A nanobody against a Roseateles glutathione peroxidase: how changes in the binder altered its predicted grip

The target is a glutathione peroxidase from Roseateles, and the sequence used here may be only one domain of it.
Target sequence: MTETARPELPDHLSVDPRSPHHVAAIFEHEIGIRFNGKDRMDVEEYCISEGWIKVPAGRTLDRKGQPLMIKLKGKVEAYYK
Starting nanobody, 124 residues: QVQLQESGGGLVQAGGSLRLSCAASGRTSGIYTVGWFRQAPGKEREFVAAIRLGFGSTYDADSVKGRFAISRDNAKNTVYLQMNSLKPEDTAVYYCAAGDGGDPWWISDYYDYWGQGTQVTVSS

Everything said here about structure and binding was computed, not measured at the bench. Residues are numbered sequentially along each chain as shown.

The binder faced a mixed surface. One part was greasy, made by the target's F27, I31 and I33, with V15 beside them. Around it lay charged residues: R18, E30, D42 and E44. A further stretch, running from R59 through L61 to Q66 and P67, offered both polar and nonpolar surface. In the starting model, the binder's F55 sat in the greasy part, while its R52 paired with the target's E44. Y32 reached P17 and H22, and Y59 bonded to D42 and E44. In the third binding loop, D103 formed a salt bridge with R18, and P104, W105 and W106 covered the stretch from P56 to P67. This starting design was the first lead, and each variant below was built on the lead of its moment.

The first variant carried T58I/G102A/P104Y. According to the structural model, this combination greatly decreased binding to the target. In the lead, T58 shared a backbone-to-backbone hydrogen bond with the target's M41, G102 lay lightly against R18, Q66 and P67, and P104 rested on L61 and P67. The model gave no placement of the three new residues that could be trusted, so the contacts cannot say which substitution did the harm. The lead was unchanged.

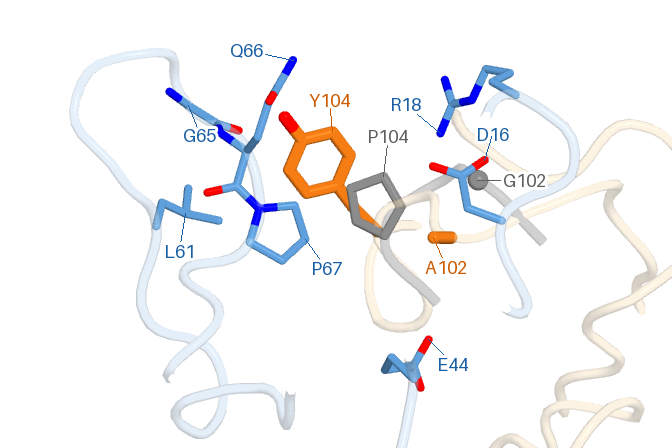
Close-up of P104Y and G102A, with the old side chains in gray, the new ones in orange and target residues D16, R18, E44, L61, G65, Q66 and P67 in blue. Dashes in these pictures mark polar contacts in a single prediction; the discussion ignores those that don't recur across predictions.

Next came W105Y alone. Binding to the target was again the question, and this variant was predicted to bind about as strongly as the current lead. W105 had lain against the target's P56 and P67; Y105 leaned on R59 instead, and the binder's I107 picked up a contact with L61. Tyrosine is smaller but still aromatic, which may be why little was lost. With no gain to keep, W105 stayed.

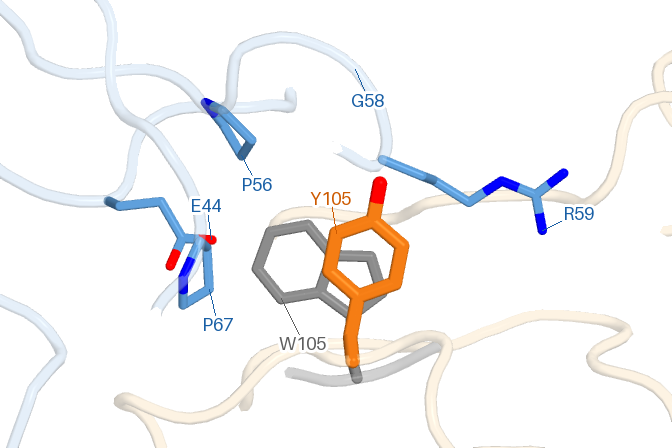
Close-up of W105Y with target residues E44, P56, G58, R59 and P67.

Grafting Y59K onto the current lead was predicted to loosen its grip on the target severely. Y59 had been a busy residue, with its side chain hydrogen-bonded to the backbone of the target's D42 and also to E44, and its ring against D42 and P56. Lysine could in principle attract those acids, but it has no ring to lay against P56, a plausible part of the loss. Its modelled position was too uncertain to say more, and Y59 was retained.

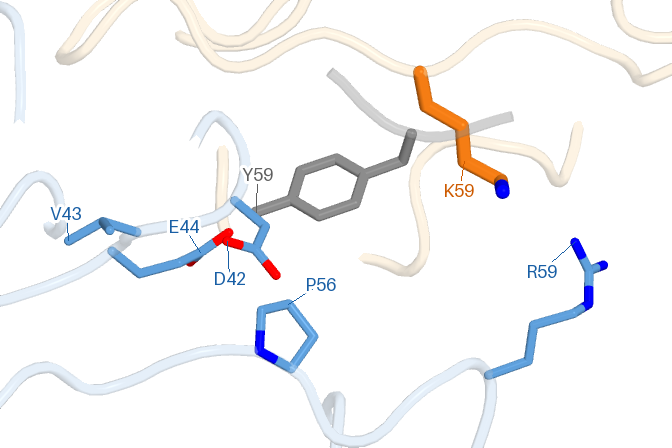
Close-up of Y59K with target residues D42, V43, E44, P56 and R59.

The next substitution was D103G. Its interface with the target was predicted to be better than that of the current lead. The change removed the salt bridge between D103 and the target's R18, and left G103 making a backbone hydrogen bond to Q66. Elsewhere, the binder's R72 formed a salt bridge with E30, and W105 reached M69. These new contacts may have more than repaid the lost charge pair. D103G was carried forward as the new lead.

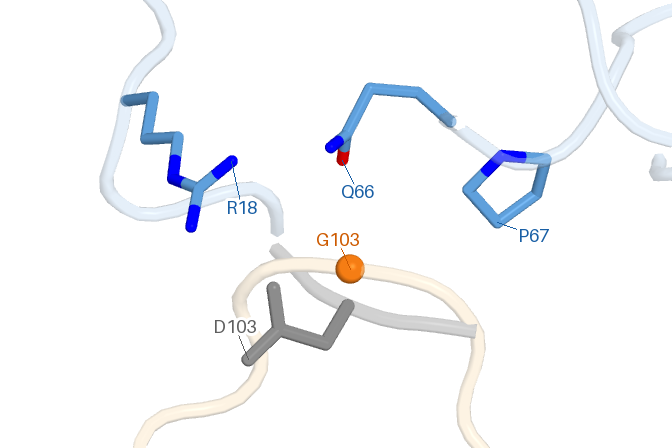
Close-up of D103G with target residues R18, Q66 and P67.

S57I/T58G/Y59R then changed three neighbors in the second binding loop. Following these substitutions, the complex with the target was predicted to be far less stable. S57 had hydrogen-bonded to the backbone of the target's V43, and I57 only rested on M41 and D42. G58 lost the backbone bond to M41. R59 gained a salt bridge with E44 but gave up tyrosine's contacts with D42 and P56. One new charge pair probably could not replace so many lost bonds, though the three effects cannot be separated. The lead stood.

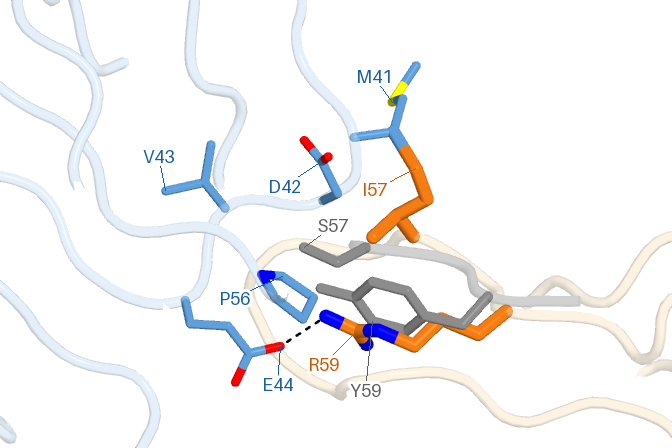
Close-up of Y59R and S57I with target residues M41, D42, V43, E44 and P56.

According to the structural model, W105K greatly decreased binding to the target. In the current lead, W105 covered E44, P56, P67 and M69, and the model could not settle the lysine anywhere with confidence. Lysine lacks the broad aromatic face that tryptophan and tyrosine share, which is the likeliest reason this position tolerated one replacement and not the other. W105 remained.

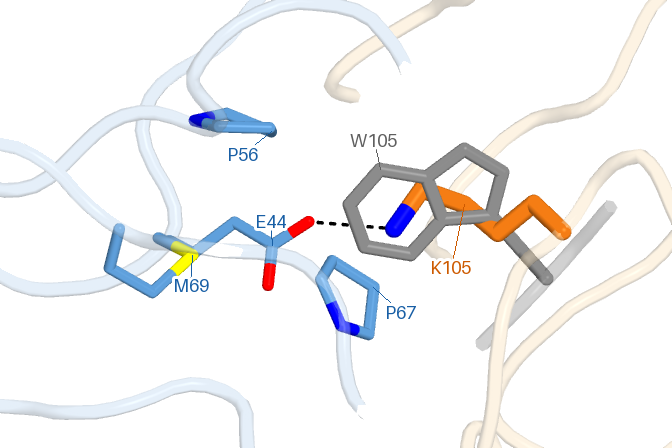
Close-up of W105K with target residues E44, P56, P67 and M69.

The following variant combined S57K/G103R/D109E. Judged on binding to the target, it was predicted to bind more strongly than the current lead. K57 rested on the target's M41 and D42, giving up serine's bond to the backbone of V43. R103 lay against R18, a pairing of like charges that would normally be unfavorable, while residue 109 had no steady contact before or after. Around them, Y32 gained a hydrogen bond to H22, and D100 gained a salt bridge with R18 and a contact with P17; F55 let go of L13, E44 and Y46. The acid at D100 may have helped offset the crowding of positive charge. The gain belongs to the set, not to any one member, and all three substitutions entered the new lead.

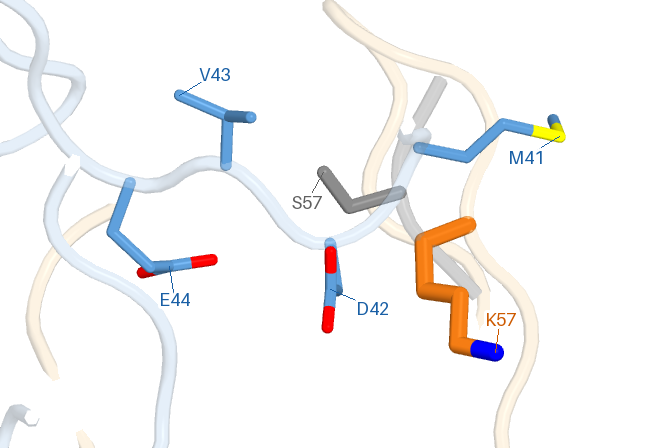
Close-up of S57K with target residues M41, D42, V43 and E44.

Grafting Y32D/F55L/Y59F onto the current lead was predicted to weaken its grip on the target by a wide margin. Y32 had bonded to H22 and rested on F27; D32 sat near the target's D16 instead, touching P17. L55 kept to the greasy patch but lost V15 and F27. F59 held nothing steadily, although Y59 itself had only light contact in this lead. Repulsion between D32 and D16 probably contributed, but no single substitution can be blamed. None was kept.

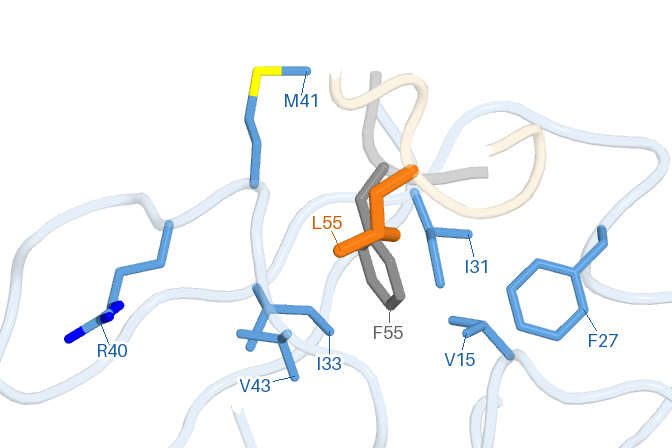
Close-up of F55L with target residues V15, F27, I31, I33, R40, M41 and V43.

G102D was tried by itself. Its interface with the target was predicted to be much worse than that of the current lead. Glycine had sat lightly among several residues, including D16, R18 and Q66. The aspartate did form a salt bridge with R18, yet it also came close to D16, another acid. Meanwhile R72 lost E30, D100 lost P17, and the backbone of G101 lost its bond to R18. An added negative charge beside D16 is a likely cost here. G102 stayed.

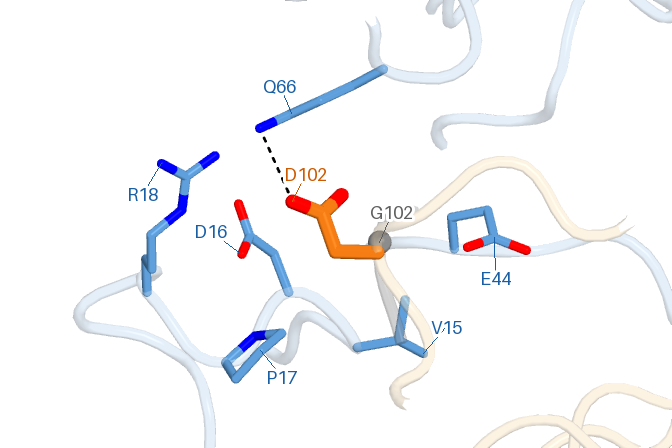
Close-up of G102D with target residues V15, D16, P17, R18, E44 and Q66.

With Y32W/G101T/P104S in place, the complex with the target was predicted to be far less stable. The lead had Y32 on H22 and F27, G101 bonded through its backbone to R18, and P104 against L61, Q66 and P67. None of the new residues could be positioned reliably, so the contacts leave the cause open. The lead carried on unaltered.

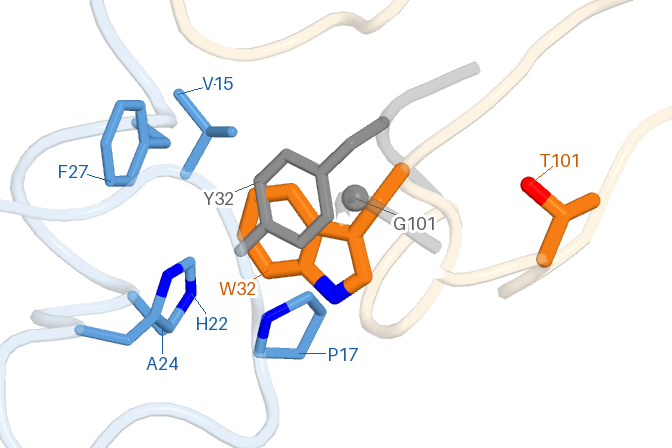
Close-up of Y32W and G101T with target residues V15, P17, H22, A24 and F27.

According to the structural model, Y32I/D100Y/G102T also decreased binding to the target by a large amount. I32 touched only V15, with no hydrogen bond to H22. Y100 lost the salt bridge with R18 and the contact with P17, and T102 settled on D16 and M69. Isoleucine's side chain cannot hydrogen-bond and tyrosine carries no negative charge for R18, so two polar links were probably lost together. The lead kept its own residues at all three positions.

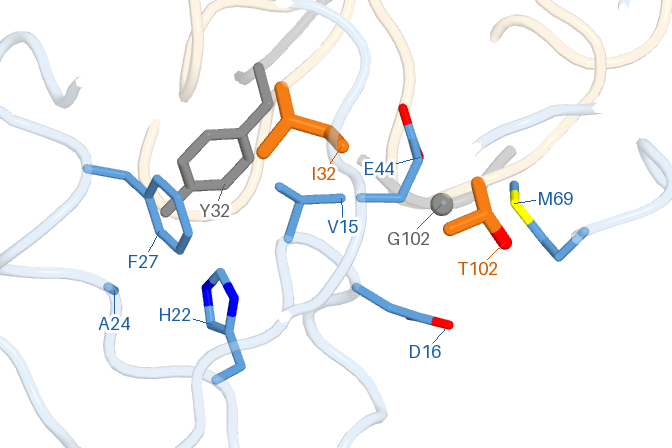
Close-up of G102T and Y32I with target residues V15, D16, H22, A24, F27, E44 and M69.

G56W/G102Y/P104I put large side chains in place of two glycines. Assessed for binding to the target, the variant was predicted to bind far less strongly than the current lead. G56 had made only slight contact with M41, and G102 was similarly light on its neighbors. Bulk at these tight spots may not have fitted, but the model offered no dependable arrangement to confirm it. The variant was dropped.

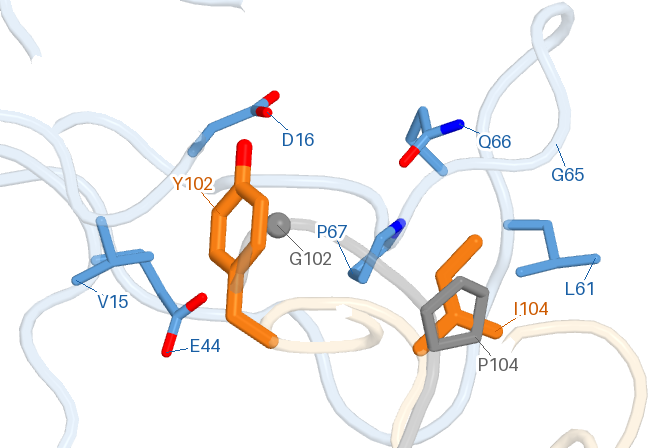
Close-up of G102Y and P104I, the variant laid onto the earlier design's pose, with target residues V15, D16, E44, L61, G65, Q66 and P67.

Grafting G102S/R103Y/W105Y onto the current lead was predicted to loosen its grip on the target considerably. S102 hydrogen-bonded to R18 and Y103 rested on P67, but Y105 made only slight contact with R59, where W105 had covered P56. The binder also lost the R72 salt bridge with E30, D100's contact with P17 and G101's backbone bond to R18. Those losses plausibly outweighed the gains, with no way to divide the blame. The lead held.

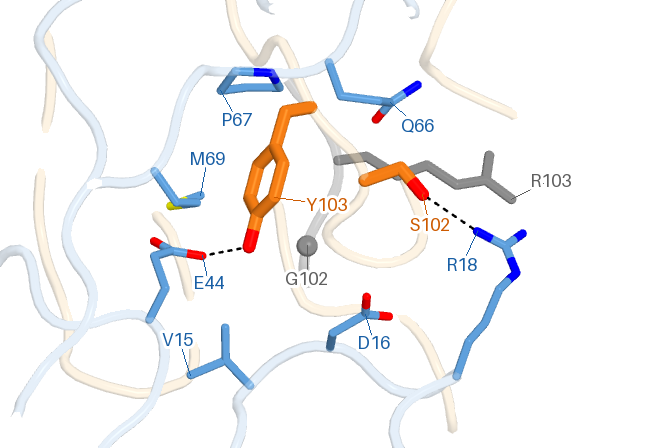
Close-up of R103Y and G102S with target residues V15, D16, R18, E44, Q66, P67 and M69.

Y32H/G54D/G102Y followed. The interface of this variant with the target was predicted to be much worse than that of the current lead. G54 had shared a backbone-to-backbone hydrogen bond with the target's I31, and Y32 had held H22 and F27. No trustworthy placement emerged for any of the three replacements, so the contacts do not identify the cause. The lead was left as it was.

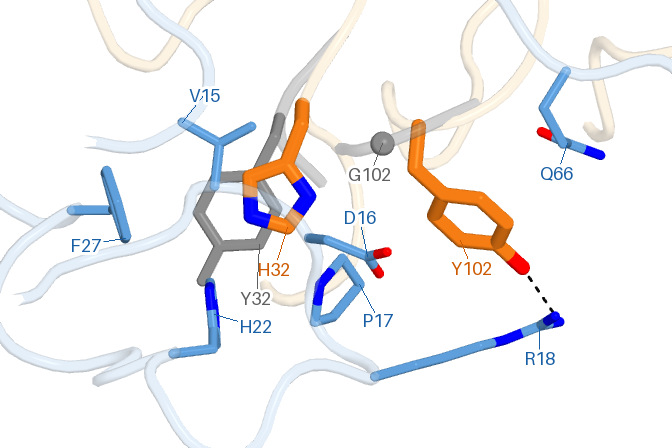
Close-up of G102Y and Y32H with target residues V15, D16, P17, R18, H22, F27 and Q66.

Following W106T, a single substitution, the complex with the target was predicted to be far less stable. W106 had spread across R59, T60, L61 and P67. Threonine is much smaller and has no ring, so it probably could not cover that surface, and the model found no convincing position for it. W106 was retained.

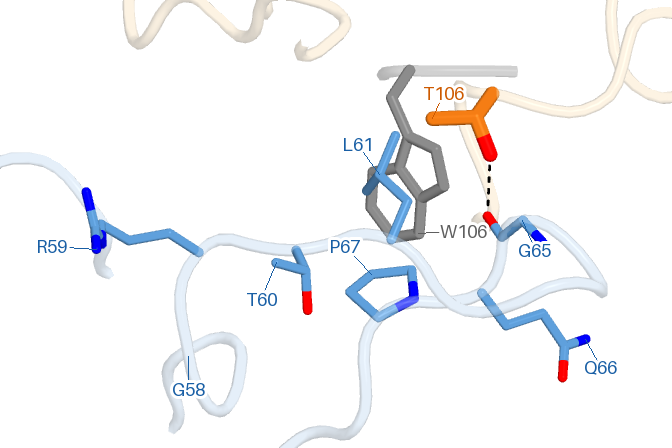
Close-up of W106T with target residues G58, R59, T60, L61, G65, Q66 and P67.

The last variant tested Y32W alone. According to the structural model, it decreased binding to the target, clearly but less drastically than many of the others. W32 still lay against F27, but it lost both the hydrogen bond and the packing with H22, and G101's backbone bond to R18 disappeared as well. Tryptophan keeps the aromatic character but lacks tyrosine's hydroxyl, a likely part of the cost. Y32 stayed.

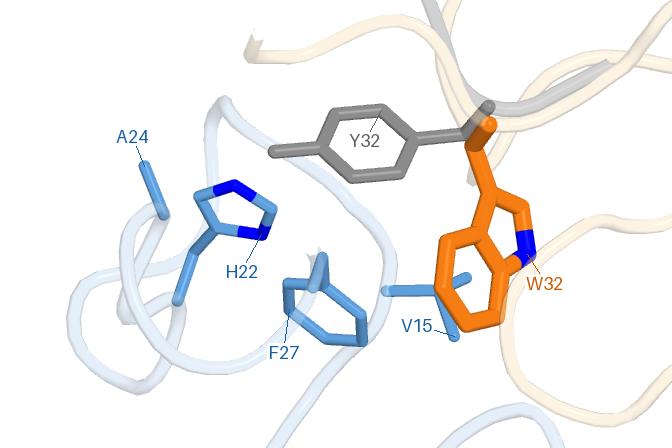
Close-up of Y32W with target residues V15, H22, A24 and F27.

The best design overall was therefore the one reached with S57K/G103R/D109E on top of D103G. Relative to the start it carries S57K, D103R and D109E, and it is predicted to bind better, with moderate confidence in its modelled interface.
Final nanobody: QVQLQESGGGLVQAGGSLRLSCAASGRTSGIYTVGWFRQAPGKEREFVAAIRLGFGKTYDADSVKGRFAISRDNAKNTVYLQMNSLKPEDTAVYYCAAGDGGRPWWISEYYDYWGQGTQVTVSS

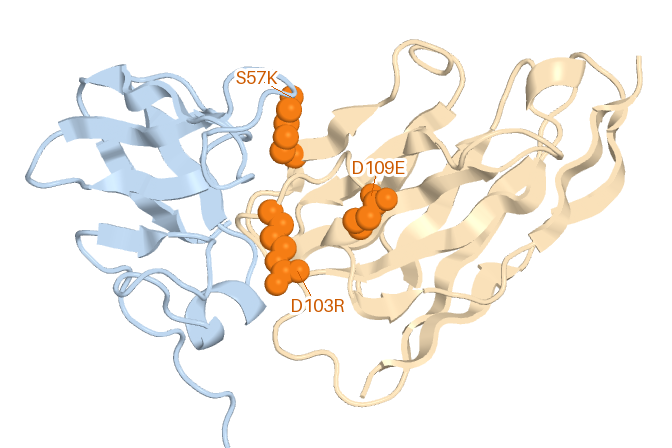
The whole final complex, with the target in pale blue, the binder in pale orange and the side chains that differ from the start shown as orange spheres.

For this target, the predictions favor a binder that keeps its aromatic anchors. W106 should stay a tryptophan over R59, T60, L61 and P67. Position 105 needs an aromatic: tyrosine matched tryptophan in the starting design, while lysine failed badly. Y32 suits H22 and F27 because it combines a ring with a hydroxyl, and even tryptophan did worse. Y59 should also stay, since lysine alone was very costly, although its contacts were lighter in the final model. F55 fills the greasy patch of V15, F27, I31, I33 and V43; leucine there was tried only in company, so its own effect is unknown.

Charge needs placing with care. R52 opposite E44, R72 opposite E30 and D100 opposite R18 are sensible pairs to preserve, though none was tested by itself. At 103, the original acid proved dispensable: glycine was predicted to be better, and arginine arrived in a successful set despite sitting near R18. Lysine at 57 came in that same set, so its own worth is unproven. New acids near D16 look risky, most clearly at 102.

The small residues matter too. G102 is best left as glycine: aspartate alone was damaging, and every other replacement there belonged to a failed combination. P104 also never changed without a large predicted loss, but always alongside other substitutions, so keeping it is prudent rather than proven. The same caution covers G54, G56, T58 and G101.